# Side-chain replacements in a minibinder against a Bacillales group-specific protein

The target is a group-specific protein from Bacillales.

Target sequence: MIFLFRFDVTDKGMDFILNEEIAKDMYPDLEEMLRDVVKSLCSMLDYYKVYNKEKTIFSGVIHDNGEAEVTLSKGLGKYIDAYTKNQIIFEHGKLITELCTTIMDRRSAEAKLKGERW

Starting minibinder sequence: MSIEIFNDPNFDKILKEVGIDPEEFKELSKAWEKSDNPNEERRKFLLKYLPKKMKIAEFPIDIYKMVGDEEGAKKKEKQLKALKELYELLKQ

In silico complex, binder last:
């Protein structure tokens, strides 16, 4: 299981935390797309932060079998209508996981071409 | 006519070709059960979602070509083509 991203509720609002290996050396075009999706998602989640009882309100991982999973904070879903929940999960969450996976794959391909051992 | 794709018995196969899990799409579709026109809601969702998937889908093609994996590249090119075809169908 590989951590991809999470949104944490803080005293000052909300923090987006991205896997450090993904964040450390992003490609400009992928970074822009990721930033746009994250900004939109943050605005939607901010509306529901008052109902969140955990530190993390929304997160994404990739499993050992390659499947991505995104997770809303426990019990949060009952405050979110079905249309907004679909926007959070599919339009944003799943897209972020696809972008994260793409960045990881490109980095691996570049390392392989340079003959580096990973 | 474009709404009729959702009633096509092959729609799950089309979803798989474009990289959308049919079971996840079925679960997502529950949000539209009580809509006056559920298939129009599905169309609207895909018209928003597919352009984003198409833009992301271009990167795996370049990656597979970079490492010389022609089978992988062809598989991803087929997926992008299917995405474009579905999008054009839904636009009319």

All structures here are computed, and each effect comes from comparing predicted interfaces rather than from measurement.

## Step 1: K53E

In the starting design, our first reference, Lys53 on binder helix 4 forms a salt bridge with target Glu98. Replacing it with glutamate is predicted to destabilize the complex severely, and the lysine stays. The variant cannot be placed reliably on the target, so its contacts are unknown, but turning an attractive pair into two neighbouring carboxylates is the likely cause.

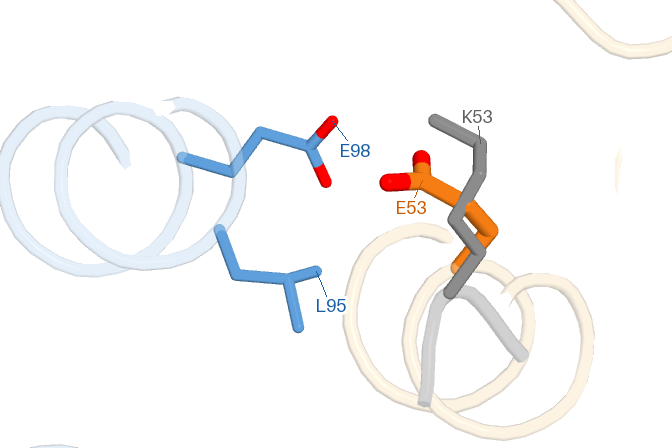
K53E laid onto the reference pose, with the old side chain in gray, the new one in orange, and target Leu95 and Glu98 in blue. Dashes in these pictures mark polar contacts in a single prediction; some don't hold up in repeat predictions, and the text doesn't count them.

## Step 2: P60R

Binder Pro60, also in helix 4, has no consistent partner on the target. Arginine here is predicted to stabilize the complex, and this variant becomes the reference. Arg60 lies against target Thr102, hydrogen-bonds to Thr101 and Thr102, and forms a salt bridge with Asp105, while binder Phe45 gains contact with target Glu91. The long cationic side chain probably helps by reaching polar groups that proline cannot, and removing a proline may also suit the helix.

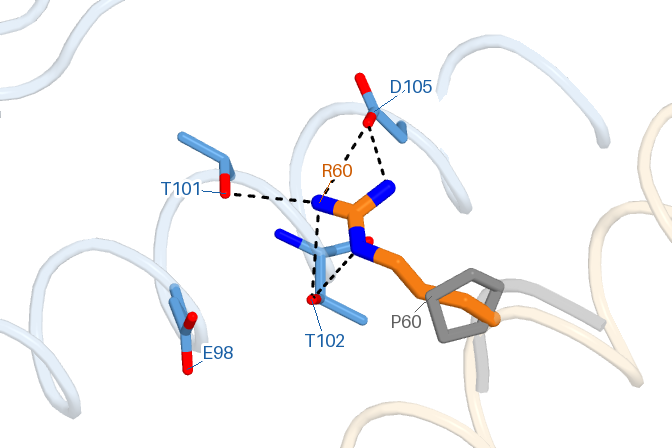
P60R with target Glu98, Thr101, Thr102 and Asp105.

## Step 3: E27K

This replacement reverses the charge of Glu27, a residue on binder helix 3 that makes no persistent target contact. Predicted stability is essentially unchanged, so the reference stands. Lys27 only grazes target Asn86, apparently too peripheral a contact for the charge to matter.

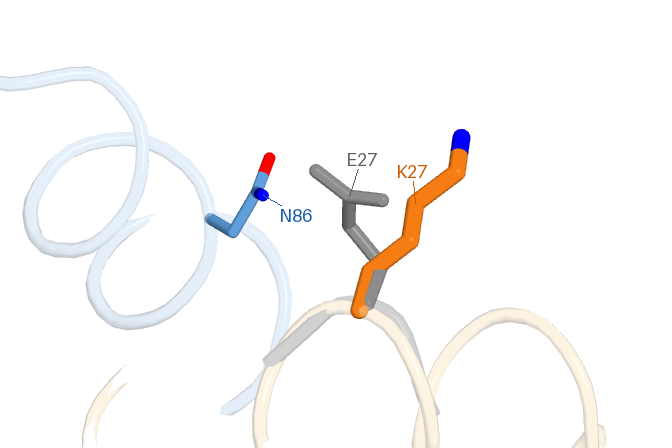
E27K near target Asn86, with the reference binder laid onto the new pose.

## Step 4: R60E

Glutamate takes the place of binder Arg60, which engages target Thr101, Thr102 and Asp105. A large destabilization is predicted, and arginine is retained. Glu60 finds no lasting partner, and the binder shifts on the target. The replacement removes the hydrogen bonds and salt bridge, and in the original pose it would presumably be repelled by Asp105 as well.

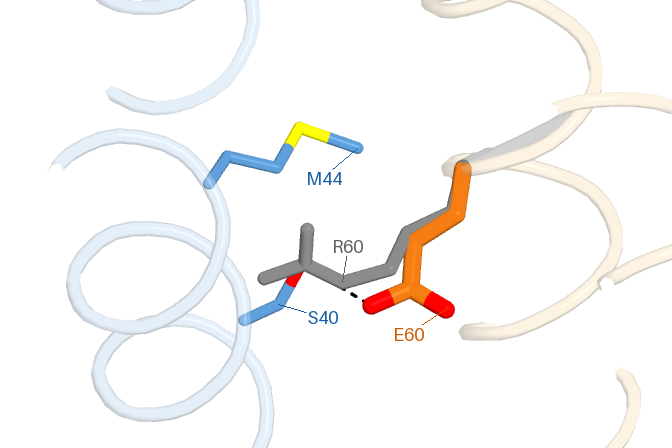
R60E with target Ser40 and Met44, the reference binder superposed on the new pose.

## Step 5: R60T

The same Arg60, with its bonds to the target's two threonines and Asp105, is now exchanged for a short, neutral threonine. This is predicted to destabilize the complex and is not carried forward. Thr60 just brushes target Thr102. Since the penalty is milder than with glutamate, the likely reading is that losing arginine's reach and charge is costly, and adding a negative charge costs more.

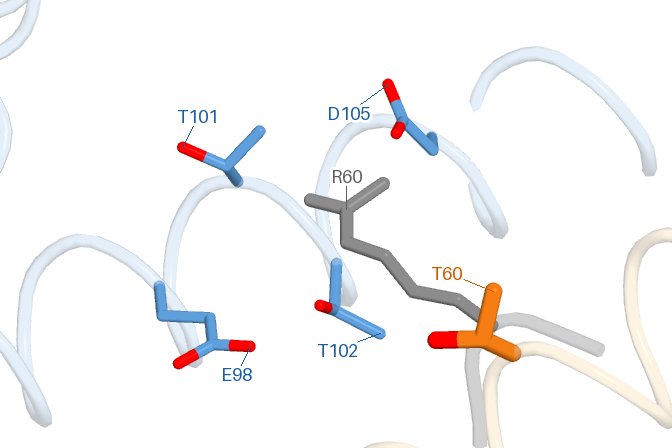
R60T with target Glu98, Thr101, Thr102 and Asp105.

## Step 6: K52F

Lys52 on binder helix 4 rests against target Leu95 and is replaced by phenylalanine. The complex is predicted to be about as stable as before, and the reference keeps lysine. The ring spreads over target Met33, Val37 and Leu95. That looks like a good hydrophobic match, and the contacts do not explain why it brings no gain.

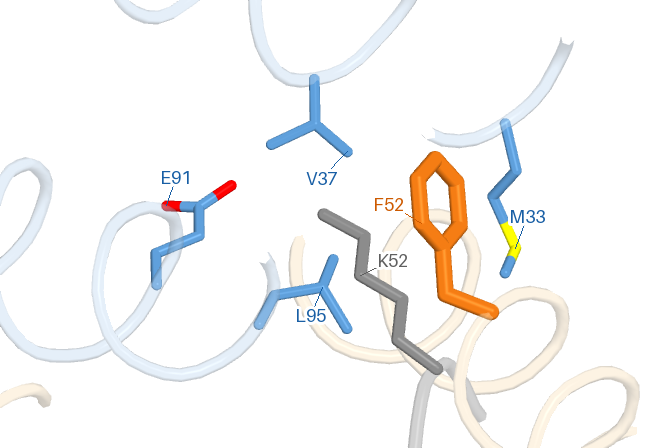
K52F among target Met33, Val37, Glu91 and Leu95.

## Step 7: I56E

Binder Ile56, one turn further along helix 4, sits against target Met33, Glu98 and Leu99. Glutamate at this position is predicted to destabilize the complex greatly, so isoleucine remains. No trustworthy pose emerges for the variant. Judging from the reference, a carboxylate would be partly buried against nonpolar side chains and next to another acid, probably paying for both lost solvation and repulsion.

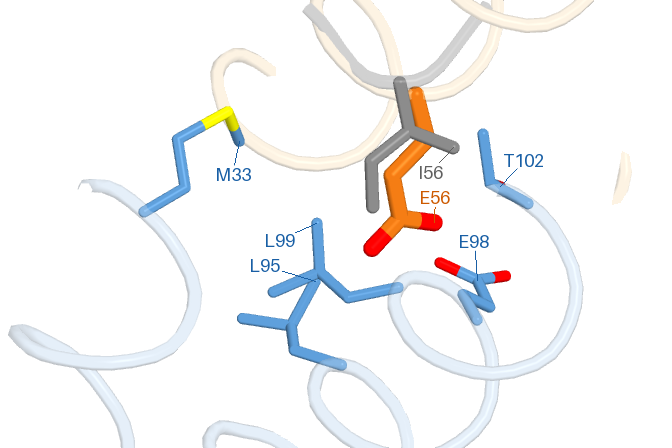
I56E laid onto the reference pose, with target Met33, Leu95, Glu98, Leu99 and Thr102.

## Step 8: F59H

Phe59 on binder helix 4 contacts target Leu30 and Thr102, and here it becomes histidine. The replacement is predicted to stabilize the complex and joins Arg60 in a new reference.

His59 keeps both contacts, adds target Tyr27, Asp29 and Arg106, and hydrogen-bonds to the last two. Its neighbours close in too, with binder Lys55, Arg60 and Asp62 now lying against target Asp29, Asp105 and Arg106, respectively. Imidazole can donate and accept a hydrogen bond at once, which plausibly suits a site flanked by an acid and a base.

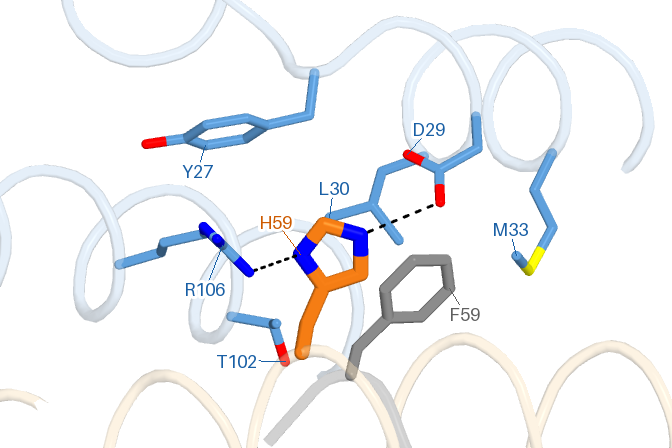
F59H with target Tyr27, Asp29, Leu30, Met33, Thr102 and Arg106.

## Step 9: H59Y

Tyrosine replaces binder His59, the residue bridging target Asp29 and Arg106. The prediction is a less stable complex, and histidine stays. Tyr59 touches the same target residues and still hydrogen-bonds to Asp29, but the bond to Arg106 is gone. Binder Asp62 also loses its packing against Arg106, although binder Met66 gains target Leu113. The larger ring probably cannot position its hydroxyl to serve both partners.

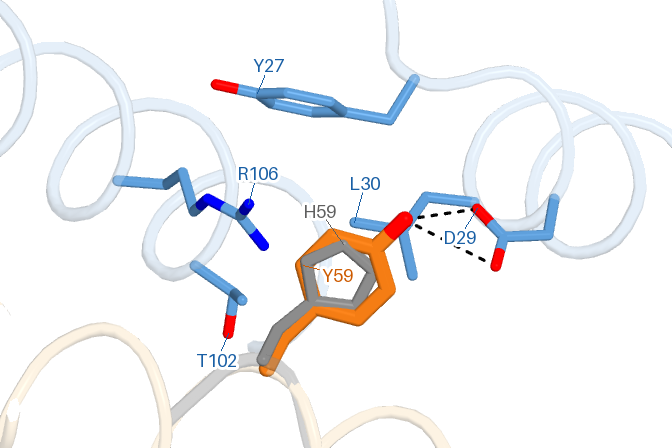
H59Y with target Tyr27, Asp29, Leu30, Thr102 and Arg106.

## Step 10: K30E

Lys30 on binder helix 3 has no regular contact with the target and is switched to glutamate. The predicted effect is neutral, leaving the reference in place. Glu30 finds no partner either, which probably explains the tolerance. Elsewhere, binder Trp32 gains a hydrogen bond to target Tyr83 and binder Met66 meets target Leu113, without a net benefit.

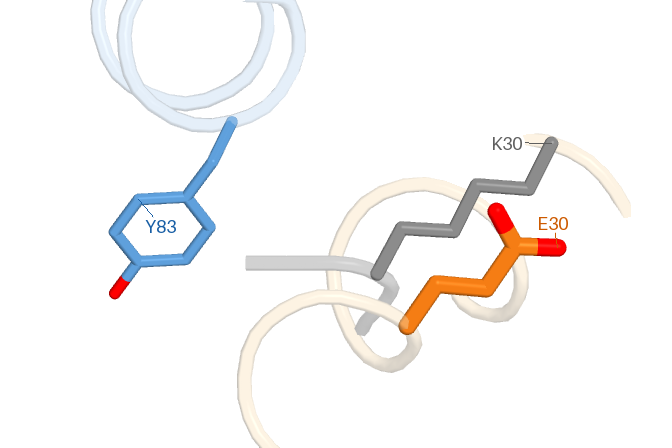
K30E with target Tyr83.

## Step 11: H59K

Binder His59, hydrogen-bonded to target Asp29 and Arg106, is replaced by lysine. This is predicted to destabilize the complex strongly and is discarded. Lys59 forms a salt bridge with Asp29 and touches Leu30, but it loses target Tyr27, Thr102 and Arg106. Binder Lys52, Lys55 and Arg60 also give up packing contacts, while Leu28, Ala31 and Lys48 gain contacts elsewhere. A salt bridge seems a poor substitute for the ring, perhaps because lysine cannot accept a hydrogen bond from Arg106 and shares its charge.

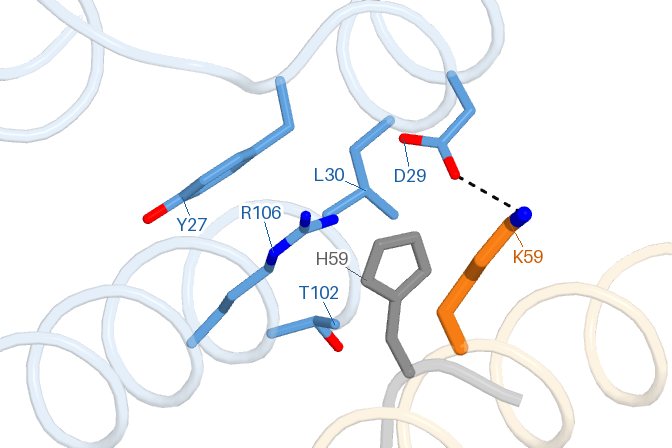
H59K with target Tyr27, Asp29, Leu30, Thr102 and Arg106.

## Step 12: E24Q

Glu24 on binder helix 3 leans on target Phe90 and forms a salt bridge with Lys94. Glutamine, similar in shape but uncharged, leaves predicted stability about where it was and is not adopted. Gln24 keeps the Phe90 contact without the salt bridge, suggesting that this ion pair contributes little.

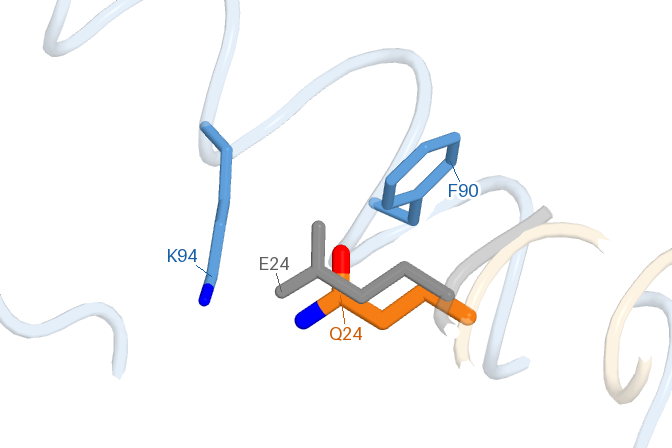
E24Q beside target Phe90 and Lys94.

## Step 13: L28D

Aspartate replaces Leu28 of binder helix 3, which in the reference only skims target Gln87. The complex is predicted to be neither stabilized nor destabilized appreciably, and leucine is kept. Asp28 contacts target Tyr83 and hydrogen-bonds to Asn86, but it also comes close to the negative Glu91. Binder Lys52 gains a salt bridge with target Asp36, so the new attractions and the repulsion may roughly cancel.

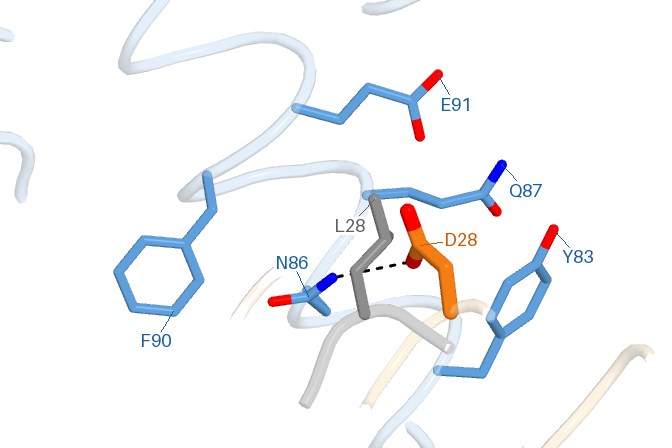
L28D with target Tyr83, Asn86, Gln87, Phe90 and Glu91.

## Step 14: H59V

Binder His59, in contact with target Tyr27, Asp29, Leu30, Thr102 and Arg106, is changed to valine. Destabilization is predicted, so the reference holds. Val59 reaches only Leu30 and Thr102, and binder Asp62 loses both its packing and its salt bridge with Arg106. A small nonpolar side chain apparently covers the hydrophobic part of the site while leaving the polar network unsupported.

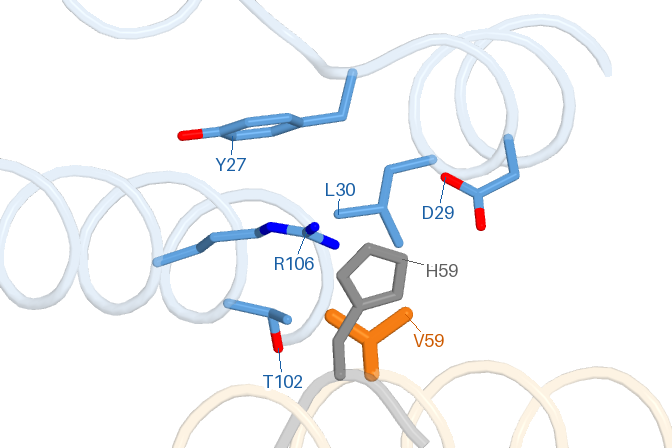
H59V with target Tyr27, Asp29, Leu30, Thr102 and Arg106.

## Step 15: E27W

Binder Glu27, which now makes glancing contact with target Asn86, is replaced by tryptophan. Little change in stability is predicted, and glutamate remains. The indole lies against target Tyr83 and Asn86, while binder Ala31 loses its own contact with Tyr83. One contact may simply be traded for another.

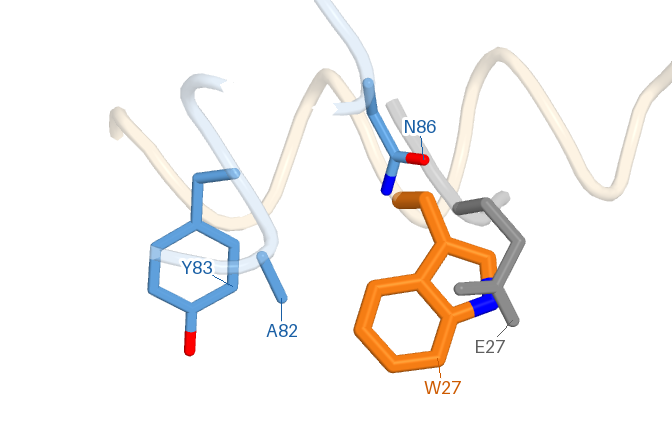
E27W with target Ala82, Tyr83 and Asn86.

## Step 16: K52M

In the current reference, binder Lys52 touches target Met33 as well as Leu95. With methionine there, the complex is predicted to be about equally stable, and the replacement is not kept. Met52 has the same partners. Together with the phenylalanine result, this suggests that lysine's aliphatic stem already supplies the useful packing and that its charge is dispensable.

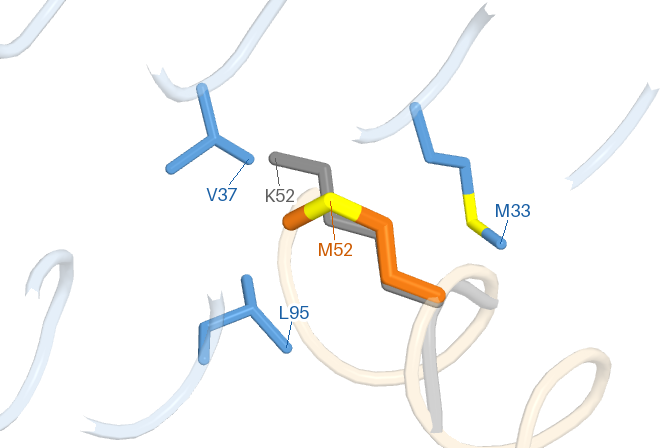
K52M with target Met33, Val37 and Leu95.

## Step 17: A31E

Ala31 on binder helix 3 sits against target Tyr83 and becomes glutamate. This makes no appreciable difference to predicted stability, so alanine stays. Glu31 maintains the Tyr83 contact and adds no other, presumably leaving its carboxylate in solvent.

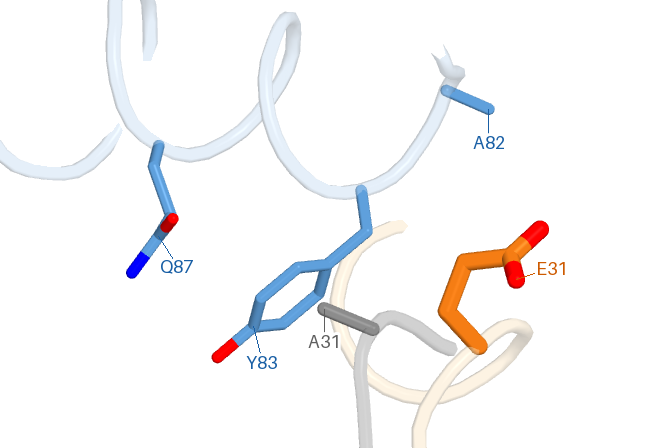
A31E with target Ala82, Tyr83 and Gln87.

## The resulting design: P60R and F59H

The best design carries P60R and F59H. It is predicted to form a far more stable complex than the starting design, and its interface is modelled with confidence.

Final minibinder sequence: MSIEIFNDPNFDKILKEVGIDPEEFKELSKAWEKSDNPNEERRKFLLKYLPKKMKIAEHRIDIYKMVGDEEGAKKKEKQLKALKELYELLKQ

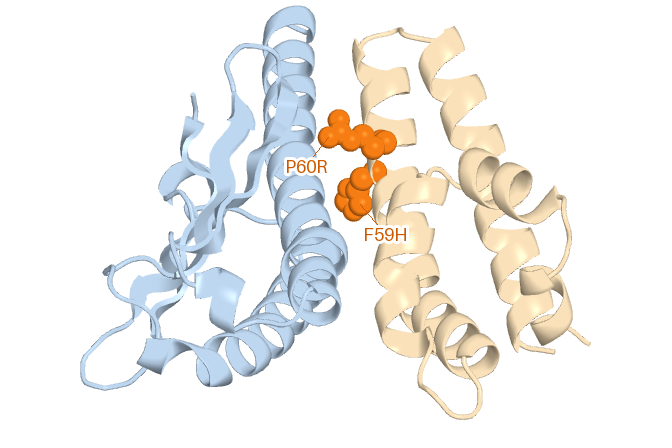
The whole final complex, with the target in pale blue, the binder in pale orange, and binder His59 and Arg60 as orange spheres.

## What this target wants from a binder

The predictions favor an interface carried by binder helix 4, particularly positions 53, 56, 59 and 60. They favor lysine at 53 opposite target Glu98, and a hydrophobic residue such as isoleucine at 56 against target Leu99, although each was compared only with glutamate. At 59, histidine does best among the residues tried, probably because its compact ring packs while hydrogen-bonding to both target Asp29 and Arg106. At 60, arginine offers the length and charge to engage target Thr101, Thr102 and Asp105.

The replacements to avoid most are glutamate at 53, 56 or 60, facing the target helix that bears Glu98 and Asp105, and lysine at 59. Threonine at 60 and tyrosine or valine at 59 carry smaller but clear predicted penalties. Binder position 52 and helix 3 positions 24, 27, 28, 30 and 31 tolerate the replacements tried without benefiting, even where contacts are added. The predictions reward side chains on helix 4 that match the target's charges and hydrogen-bonding groups while preserving the hydrophobic packing between them.